# Designing an antibody Fv against an Rha family transcriptional regulator

Target, an Rha family transcriptional regulator from Pseudomonadota: MSSREVAELTGKEHRHVLFDIRTMLDQLDIDSAEFSAQYKDSTGRKLPCFNLPKDLTLTLVTEYDVVRRHAINKR

Starting Fv, with heavy (HC) and light (LC) chains each numbered sequentially: VH: EVQLVESGGGLVKPGGSLKLSCAASGFTFSKRAMSWVRQSPEKRLEWVAEVPDHTGEPYYPDTLTGRFTISRDNAKNTLYLEMTSLRSEDTAMYYCASTKPESSYWGQGTLVTVSA VL: DIVMTQSPSSLAVSVGEKVTMSCRSSQSLLYPLAGKNFLAWFQQKPGQSPKMLIYWASKRASGVPDRFTGSGSGTDFTLTISSVQAEDLAVYYCKQYLYDYTFGGGTKLEIK

Structure prediction before any mutation:
Amino acid sequence: MSSREVAELTGKEHRHVLFDIRTMLDQLDIDSAEFSAQYKDSTGRKLPCFNLPKDLTLTLVTEYDVVRRHAINKR
Amino acid sequence: EVQLVESGGGLVKPGGSLKLSCAASGFTFSKRAMSWVRQSPEKRLEWVAEVPDHTGEPYYPDTLTGRFTISRDNAKNTLYLEMTSLRSEDTAMYYCASTKPESSYWGQGTLVTVSA
Amino acid sequence: DIVMTQSPSSLAVSVGEKVTMSCRSSQSLLYPLAGKNFLAWFQQKPGQSPKMLIYWASKRASGVPDRFTGSGSGTDFTLTISSVQAEDLAVYYCKQYLYDYTFGGGTKLEIK
């Protein structure tokens, strides 16, 4: 799944999703270059993104769900 | 031995432009995010710009008006900061830096003075 | 938008004394995905560039003496120097690195 699709699904800013992905990959000792890609914005400018395999996408999205549930419980 | 050496600072009148350079050695430049951090005469530290390694676009704090452009040349192991429409509040020591959680590299800085 | 507030702005102590200084963030720096506080401490000696002492709020950087201890979580953080040495004369800055970067205003440590 692309980092853009993750941002759309979670409502997070794409830059924050990029940060989260880099942090996750660094903790797993995985070179982020393996999943680096580009996309074109509405003006045709090439911008960076990630294309994550299924297992890493699920890892990221699952952590987002745990964080949301924890924040609600602390309220 | 890690070294970051800044150059291109100097005295500039308000409205002027400067381009700073940072020569890097002793580490794999292309695999590290690179930043500019400035220190005012009052000793306040402010992050100015970052260019990630090969997976991110340059980004800047919301408080800057888009007058600064960071870029990197991985073939030359060099980081740049292009500054335009300079103001007196831009007077600072400009440091080239690269910080990961476990390691932080800083140059010695280059002084930019913006004065009439 | 995260504001970092340091206190005190300055202090003076004798060699061998214990020093504590605080850093407060306007938002939690506990990053749930990593389970870590994205807070670092830097030391800047006169005429030098900043040097990282502590990262993840409590981990000492390589070569940093044991007398430097970082603690705290969330919004409140402390740097402690257990027995101040003459070479510890510096300004100490905290820095948050959650999504972007903000430094505190610094705490100037003077030796009596």

All structures and binding changes here come from a computer model, and none is measured.

## CDR-L1 and CDR-H2

What does LC Y31->F do in CDR-L1?

Result: Predicted affinity falls, and the starting design remains the baseline. LC Y31 lies against F19 and T23 on a target helix and hydrogen-bonds to D20. Phenylalanine keeps the ring but lacks the hydroxyl, and the model cannot place this variant reliably. The hydroxyl's bond to D20 probably helps position the loop.

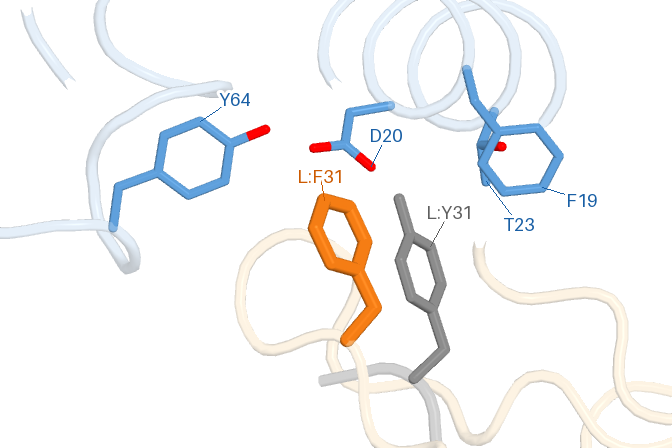
LC Y31->F beside target F19, D20, T23 and Y64, with the old side chain in gray, the new one in orange and the target's residues in blue. These views use one predicted model apiece and draw its polar contacts as dashes; the discussion ignores those that don't recur across predictions.

How do HC D53->H, H54->D and E57->D work together in CDR-H2?

Result: This variant is predicted to boost binding and becomes the baseline. HC D53 only grazes target S32, whereas H53 hydrogen-bonds to target D31. HC H54 rests against target A33. Its replacement, D54, keeps that contact, reaches F50, forms a salt bridge with R22, and hydrogen-bonds to S32 and, through backbone, to S36. HC position 57 still touches target P48, now joined by HC T55.

The loop's charges seem better matched, with an acid removed near the target's D31 and another placed by its R22. The swaps arrive together, so none can take sole credit.

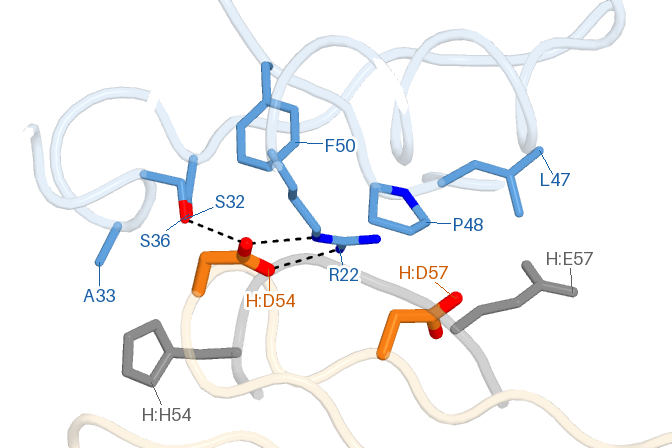
HC H54->D and E57->D with target R22, S32, A33, S36, P48 and F50.

## The light-chain loops and their heavy-chain partners

What follows from HC T55->S and K100->S with LC Y31->R and Y97->F?

Result: Predicted binding is greatly reduced, so the baseline stays. The variant has no dependable docked structure, leaving only the old contacts as clues. HC T55 hydrogen-bonds to target R22 and nestles against P48 and F50, and serine lacks its methyl group. Arginine at LC 31 could pair with target D20 but removes the ring beside F19. HC K100 and LC Y97 make little contact, so the other swaps are likelier causes.

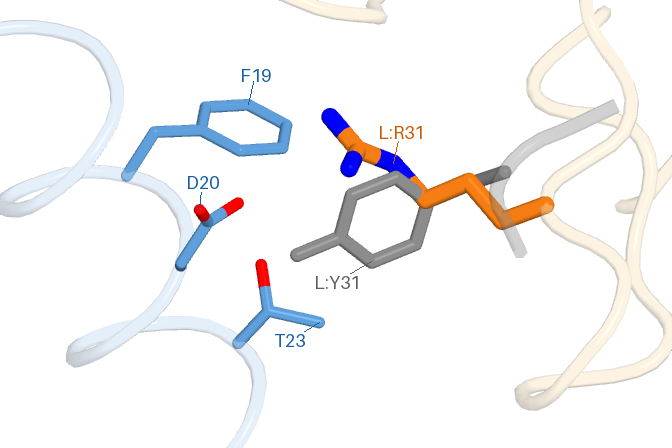
LC Y31->R overlaid on the baseline's pose, near target F19, D20 and T23.

What happens when HC D54->G joins LC L33->I, Y97->D and L98->I?

Result: Predicted affinity falls steeply, and the swaps are dropped. The model finds no convincing fit. Glycine removes the HC D54 carboxylate that pairs with target R22. LC L33 sits among target D20, E63, Y64 and V67, where isoleucine's earlier branch may fit differently. LC Y97 and L98 only brush target F19. The effects cannot be separated.

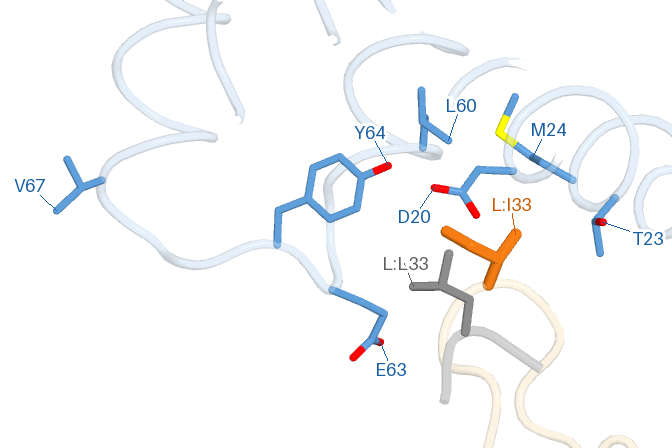
LC L33->I among target D20, T23, E63, Y64 and V67.

How does the light chain respond to LC Y31->K, L33->Q and Y97->I?

Result: This is a much poorer predicted binder, and the baseline holds. Lysine and glutamine might seem suited to the target's acidic D20 and E63, yet no reliable complex emerges. They replace the ring that covers target F19 and the leucine that meets Y64 and V67, which suggests that this surface needs nonpolar contact despite its charges. The swap at peripheral LC Y97 may also contribute.

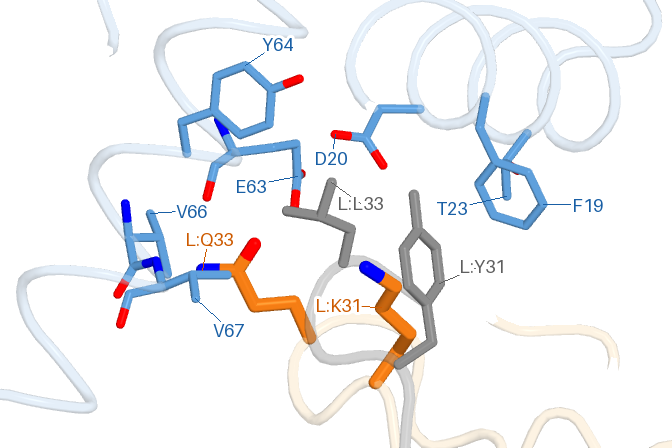
LC L33->Q and Y31->K overlaid on the baseline's pose, with target F19, D20, T23, E63, Y64 and V67.

## Around target R22, F50 and F19

What is the effect of HC T55->Q alone?

Result: The swap is predicted to diminish binding sharply and is not kept. Threonine bonds to target R22 while fitting against the strand residues P48 and F50. Glutamine can also form hydrogen bonds, but it is longer and more flexible. The variant's placement is uncertain, so a poor fit in this niche is only an inference.

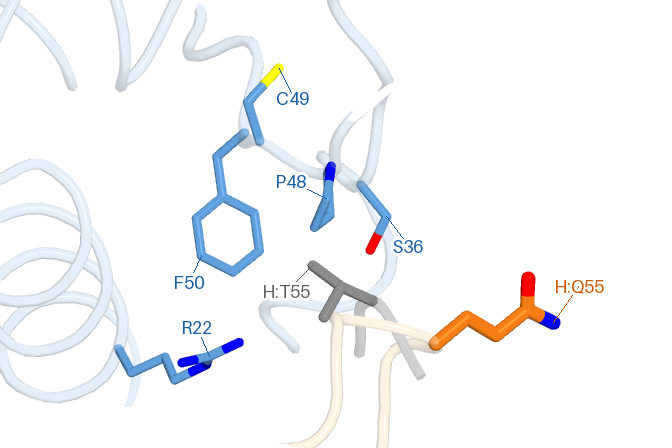
HC T55->Q overlaid on the baseline's pose, beside target R22, S36, P48 and F50.

And HC D54->L, one position along?

Result: Predicted affinity drops far below the baseline, which stays. Leucine resembles aspartate in shape and might suit target A33 and F50, but its side chain can neither pair with R22 nor hydrogen-bond to S32. The model settles on no trustworthy arrangement. This single swap suggests that the polar bonds matter more than nonpolar bulk here.

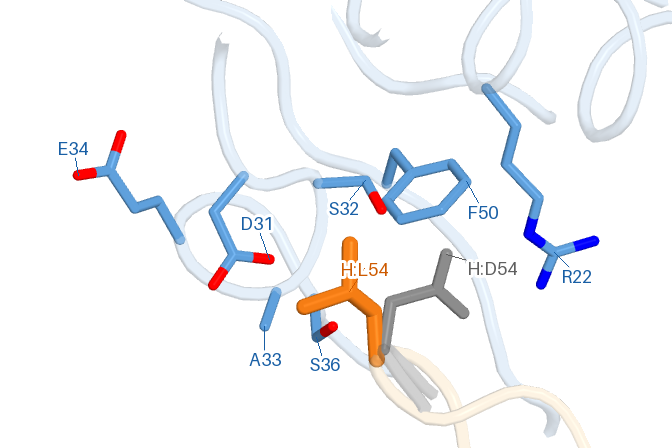
HC D54->L overlaid on the baseline's pose, with target R22, S32, A33, S36 and F50.

What comes of LC Y31->L, F38->M and Y97->S?

Result: Predicted binding is much reduced, and nothing carries forward. LC Y31 and F38 both lean on target F19, with LC Y97 at its edge. The variant removes all these rings, along with the hydroxyl that bonds to target D20, and cannot be docked with confidence. Leucine and methionine are hydrophobic but may lack the flat faces that suit F19.

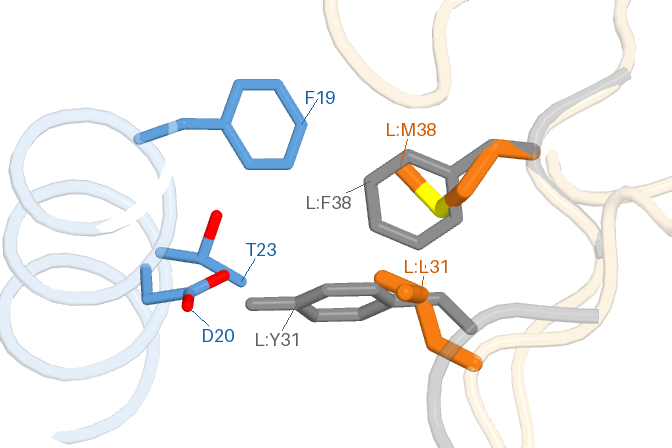
LC Y31->L and F38->M overlaid on the baseline's pose, near target F19, D20 and T23.

How does HC T55->I fare?

Result: It is a poorer predicted binder, so threonine stays. Isoleucine keeps the contacts with target P48 and F50 and also reaches L18, S36 and C49. It has no hydroxyl, however, and its bond to R22 involves backbone. Meanwhile HC P52 and D54 lose their close fit against R22, and HC H53 loses its hydrogen bond to target D31. The larger side chain appears to gain contacts at its neighbors' expense.

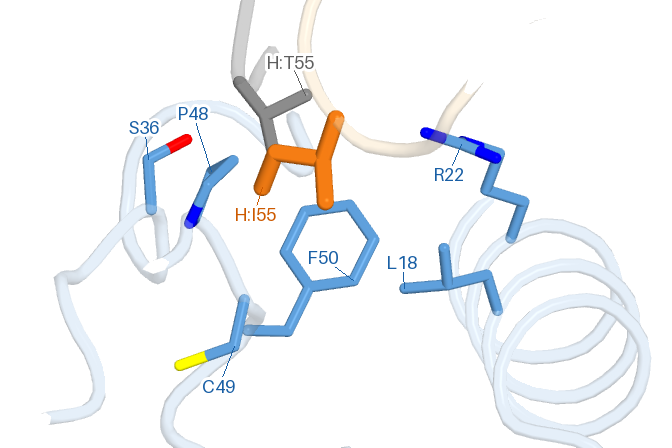
HC T55->I with target L18, R22, S36, P48, C49 and F50.

## CDR-H2, CDR-L3 and CDR-H1

What do HC D54->E and LC Y97->R, L98->I and Y99->H do together?

Result: Predicted affinity falls a long way, leaving the baseline in place. No credible binding geometry is found. Glutamate keeps the charge of HC D54 but may overshoot target R22 and S32. LC Y99 lies along target H16 and F19, hydrogen-bonds to D20 and makes a backbone hydrogen bond with R15, and the shorter histidine may not span that site. Either swap could be responsible, as could those at LC 97 and 98 on the fringe of F19.

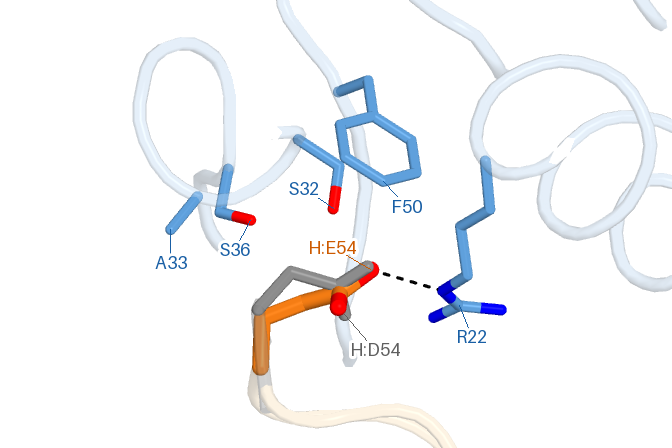
HC D54->E beside target R22, S32, A33, S36 and F50.

What about HC K31->M, H53->R and T55->Y?

Result: These swaps are predicted to diminish binding greatly and are discarded. In this baseline HC K31 only skims target D31, while HC H53 hydrogen-bonds to it. Arginine could in principle pair with that acid, but tyrosine is far bulkier than the threonine beside target P48 and F50. Crowding would fit the other results at HC 55, though the model offers no firm structure to confirm it.

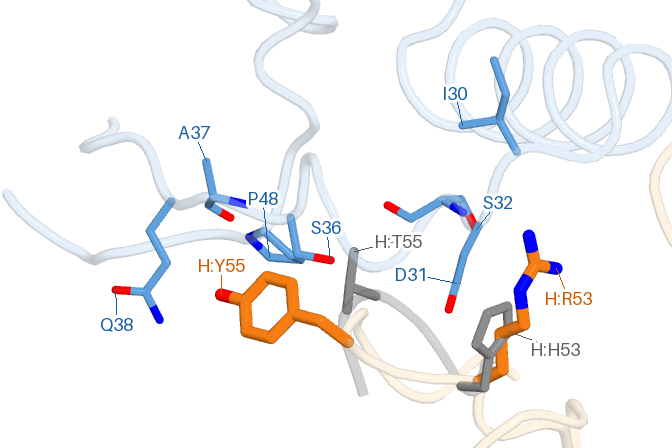
HC T55->Y and H53->R overlaid on the baseline's pose, with target D31, S32, S36, Q38 and P48.

What does HC D57->G change?

Result: Predicted binding is reduced, and aspartate is retained. HC D57 rests against target P48, whereas glycine makes only glancing contact with P48 and Q38. HC D54 gains contact with target S36 but fits less closely against R22, and HC T55 loses both its R22 hydrogen bond and its P48 contact. Aspartate may help hold the loop in a shape that glycine lets relax.

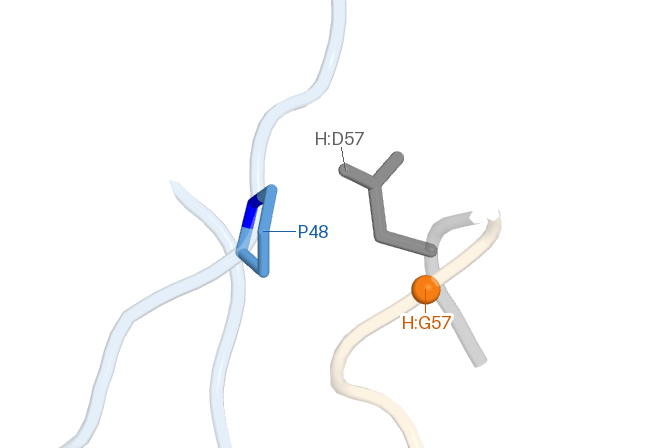
HC D57->G next to target P48.

What is the outcome of HC P52->W and T55->Q with LC D100->Y?

Result: The variant is a far poorer predicted binder, with no change of baseline. The model cannot position it securely. Tryptophan adds bulk where HC P52 meets target R22, and tyrosine does so where LC D100 brushes R15. Since HC T55->Q alone causes a large predicted loss, little can be concluded about either aromatic swap.

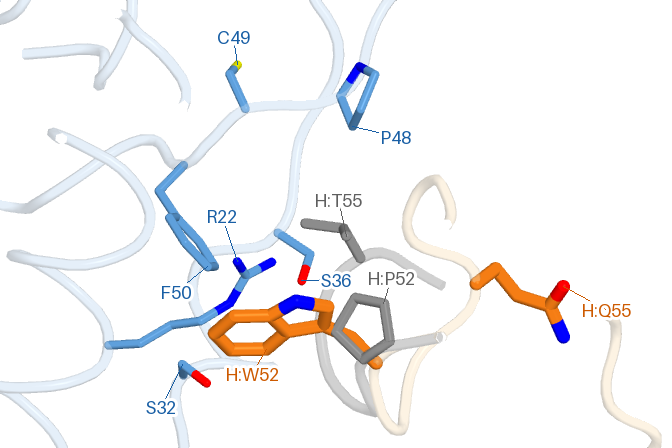
HC T55->Q and P52->W overlaid on the baseline's pose, with target R22, S32, S36, P48 and F50.

## Around target D26, Q27 and R22

What does HC P101->R do in CDR-H3?

Result: Predicted affinity rises, and this variant becomes the baseline. Proline makes no consistent contact with the target, while arginine forms a salt bridge with target D26. LC Y31 also settles against target D20. The long, positive side chain probably helps by reaching an unused acid without displacing existing contacts.

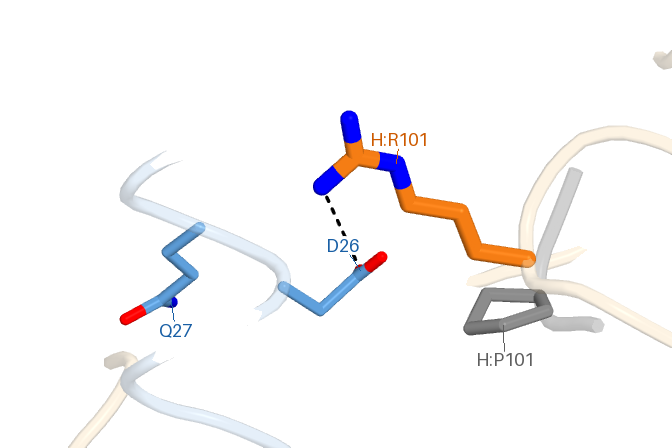
HC P101->R with target D26 and Q27.

How do HC P52->Q and LC L29->V, A34->L and D100->T perform?

Result: Predicted binding is improved, and all these swaps enter the baseline. LC A34 scarcely reaches target Q27, but leucine lies against both T23 and Q27. HC Q52 keeps proline's contact with target R22, and HC D57 gains a salt bridge to that arginine. LC 29 still has no stable target contact, and LC 100 still only grazes R15. Fuller coverage of the helix and the new charge pair are plausible reasons, but no swap is tested alone.

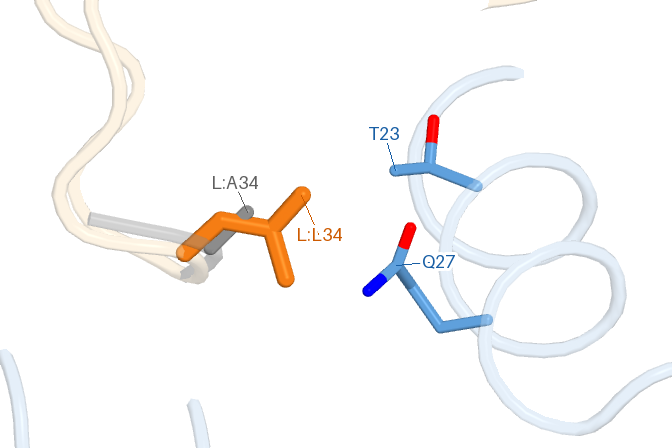
LC A34->L beside target T23 and Q27.

What happens with HC D54->Q?

Result: The swap is predicted to diminish binding, so aspartate stays. Glutamine touches target A33 and S36 but loses the R22 salt bridge, the hydrogen bonds to S32 and S36, and the F50 contact. HC T55 also loses its hold on R22 and F50. A longer, neutral side chain apparently cannot stand in for the short acid.

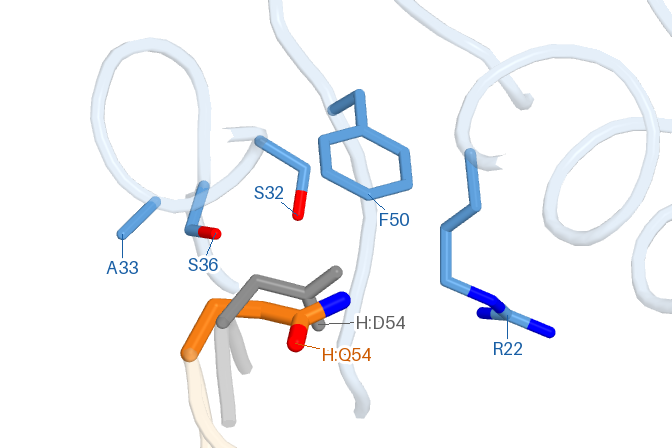
HC D54->Q with target R22, S32, A33, S36 and F50.

## What this target wants from a binder

The best design carries HC P52->Q, D53->H, H54->D, E57->D and P101->R, with LC L29->V, A34->L and D100->T. Its predicted binding is far better than the start's, although the modelled interface is only moderately confident.

Final design: VH: EVQLVESGGGLVKPGGSLKLSCAASGFTFSKRAMSWVRQSPEKRLEWVAEVQHDTGDPYYPDTLTGRFTISRDNAKNTLYLEMTSLRSEDTAMYYCASTKRESSYWGQGTLVTVSA VL: DIVMTQSPSSLAVSVGEKVTMSCRSSQSVLYPLLGKNFLAWFQQKPGQSPKMLIYWASKRASGVPDRFTGSGSGTDFTLTISSVQAEDLAVYYCKQYLYTYTFGGGTKLEIK

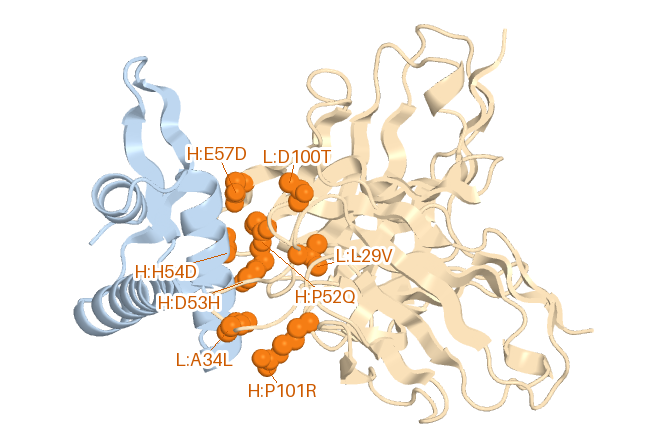
The whole final complex, with the target in pale blue, the binder in pale orange and side chains that differ from the start as orange spheres.

On the heavy chain, the predictions favor short polar side chains around target R22: aspartate at HC 54 and 57, and threonine at HC 55, where it also fits against P48 and F50. Around them, HC H53 bonds to target D31, HC Y59 to R15, and HC R101 to D26 and Q27.

On the light chain, they favor the aromatic LC Y31, F38 and Y99 around target F19, with the tyrosines bonding to D20. Leucines suit LC 33, by target Y64 and V67, and LC 34, by T23 and Q27. Of these light-chain positions, only 31 is tested alone.

The predictions argue against removing the LC Y31 hydroxyl or the HC D54 charge, enlarging HC T55, or putting glycine at HC 57. They favor keeping that core and reaching for unused target residues at its edge.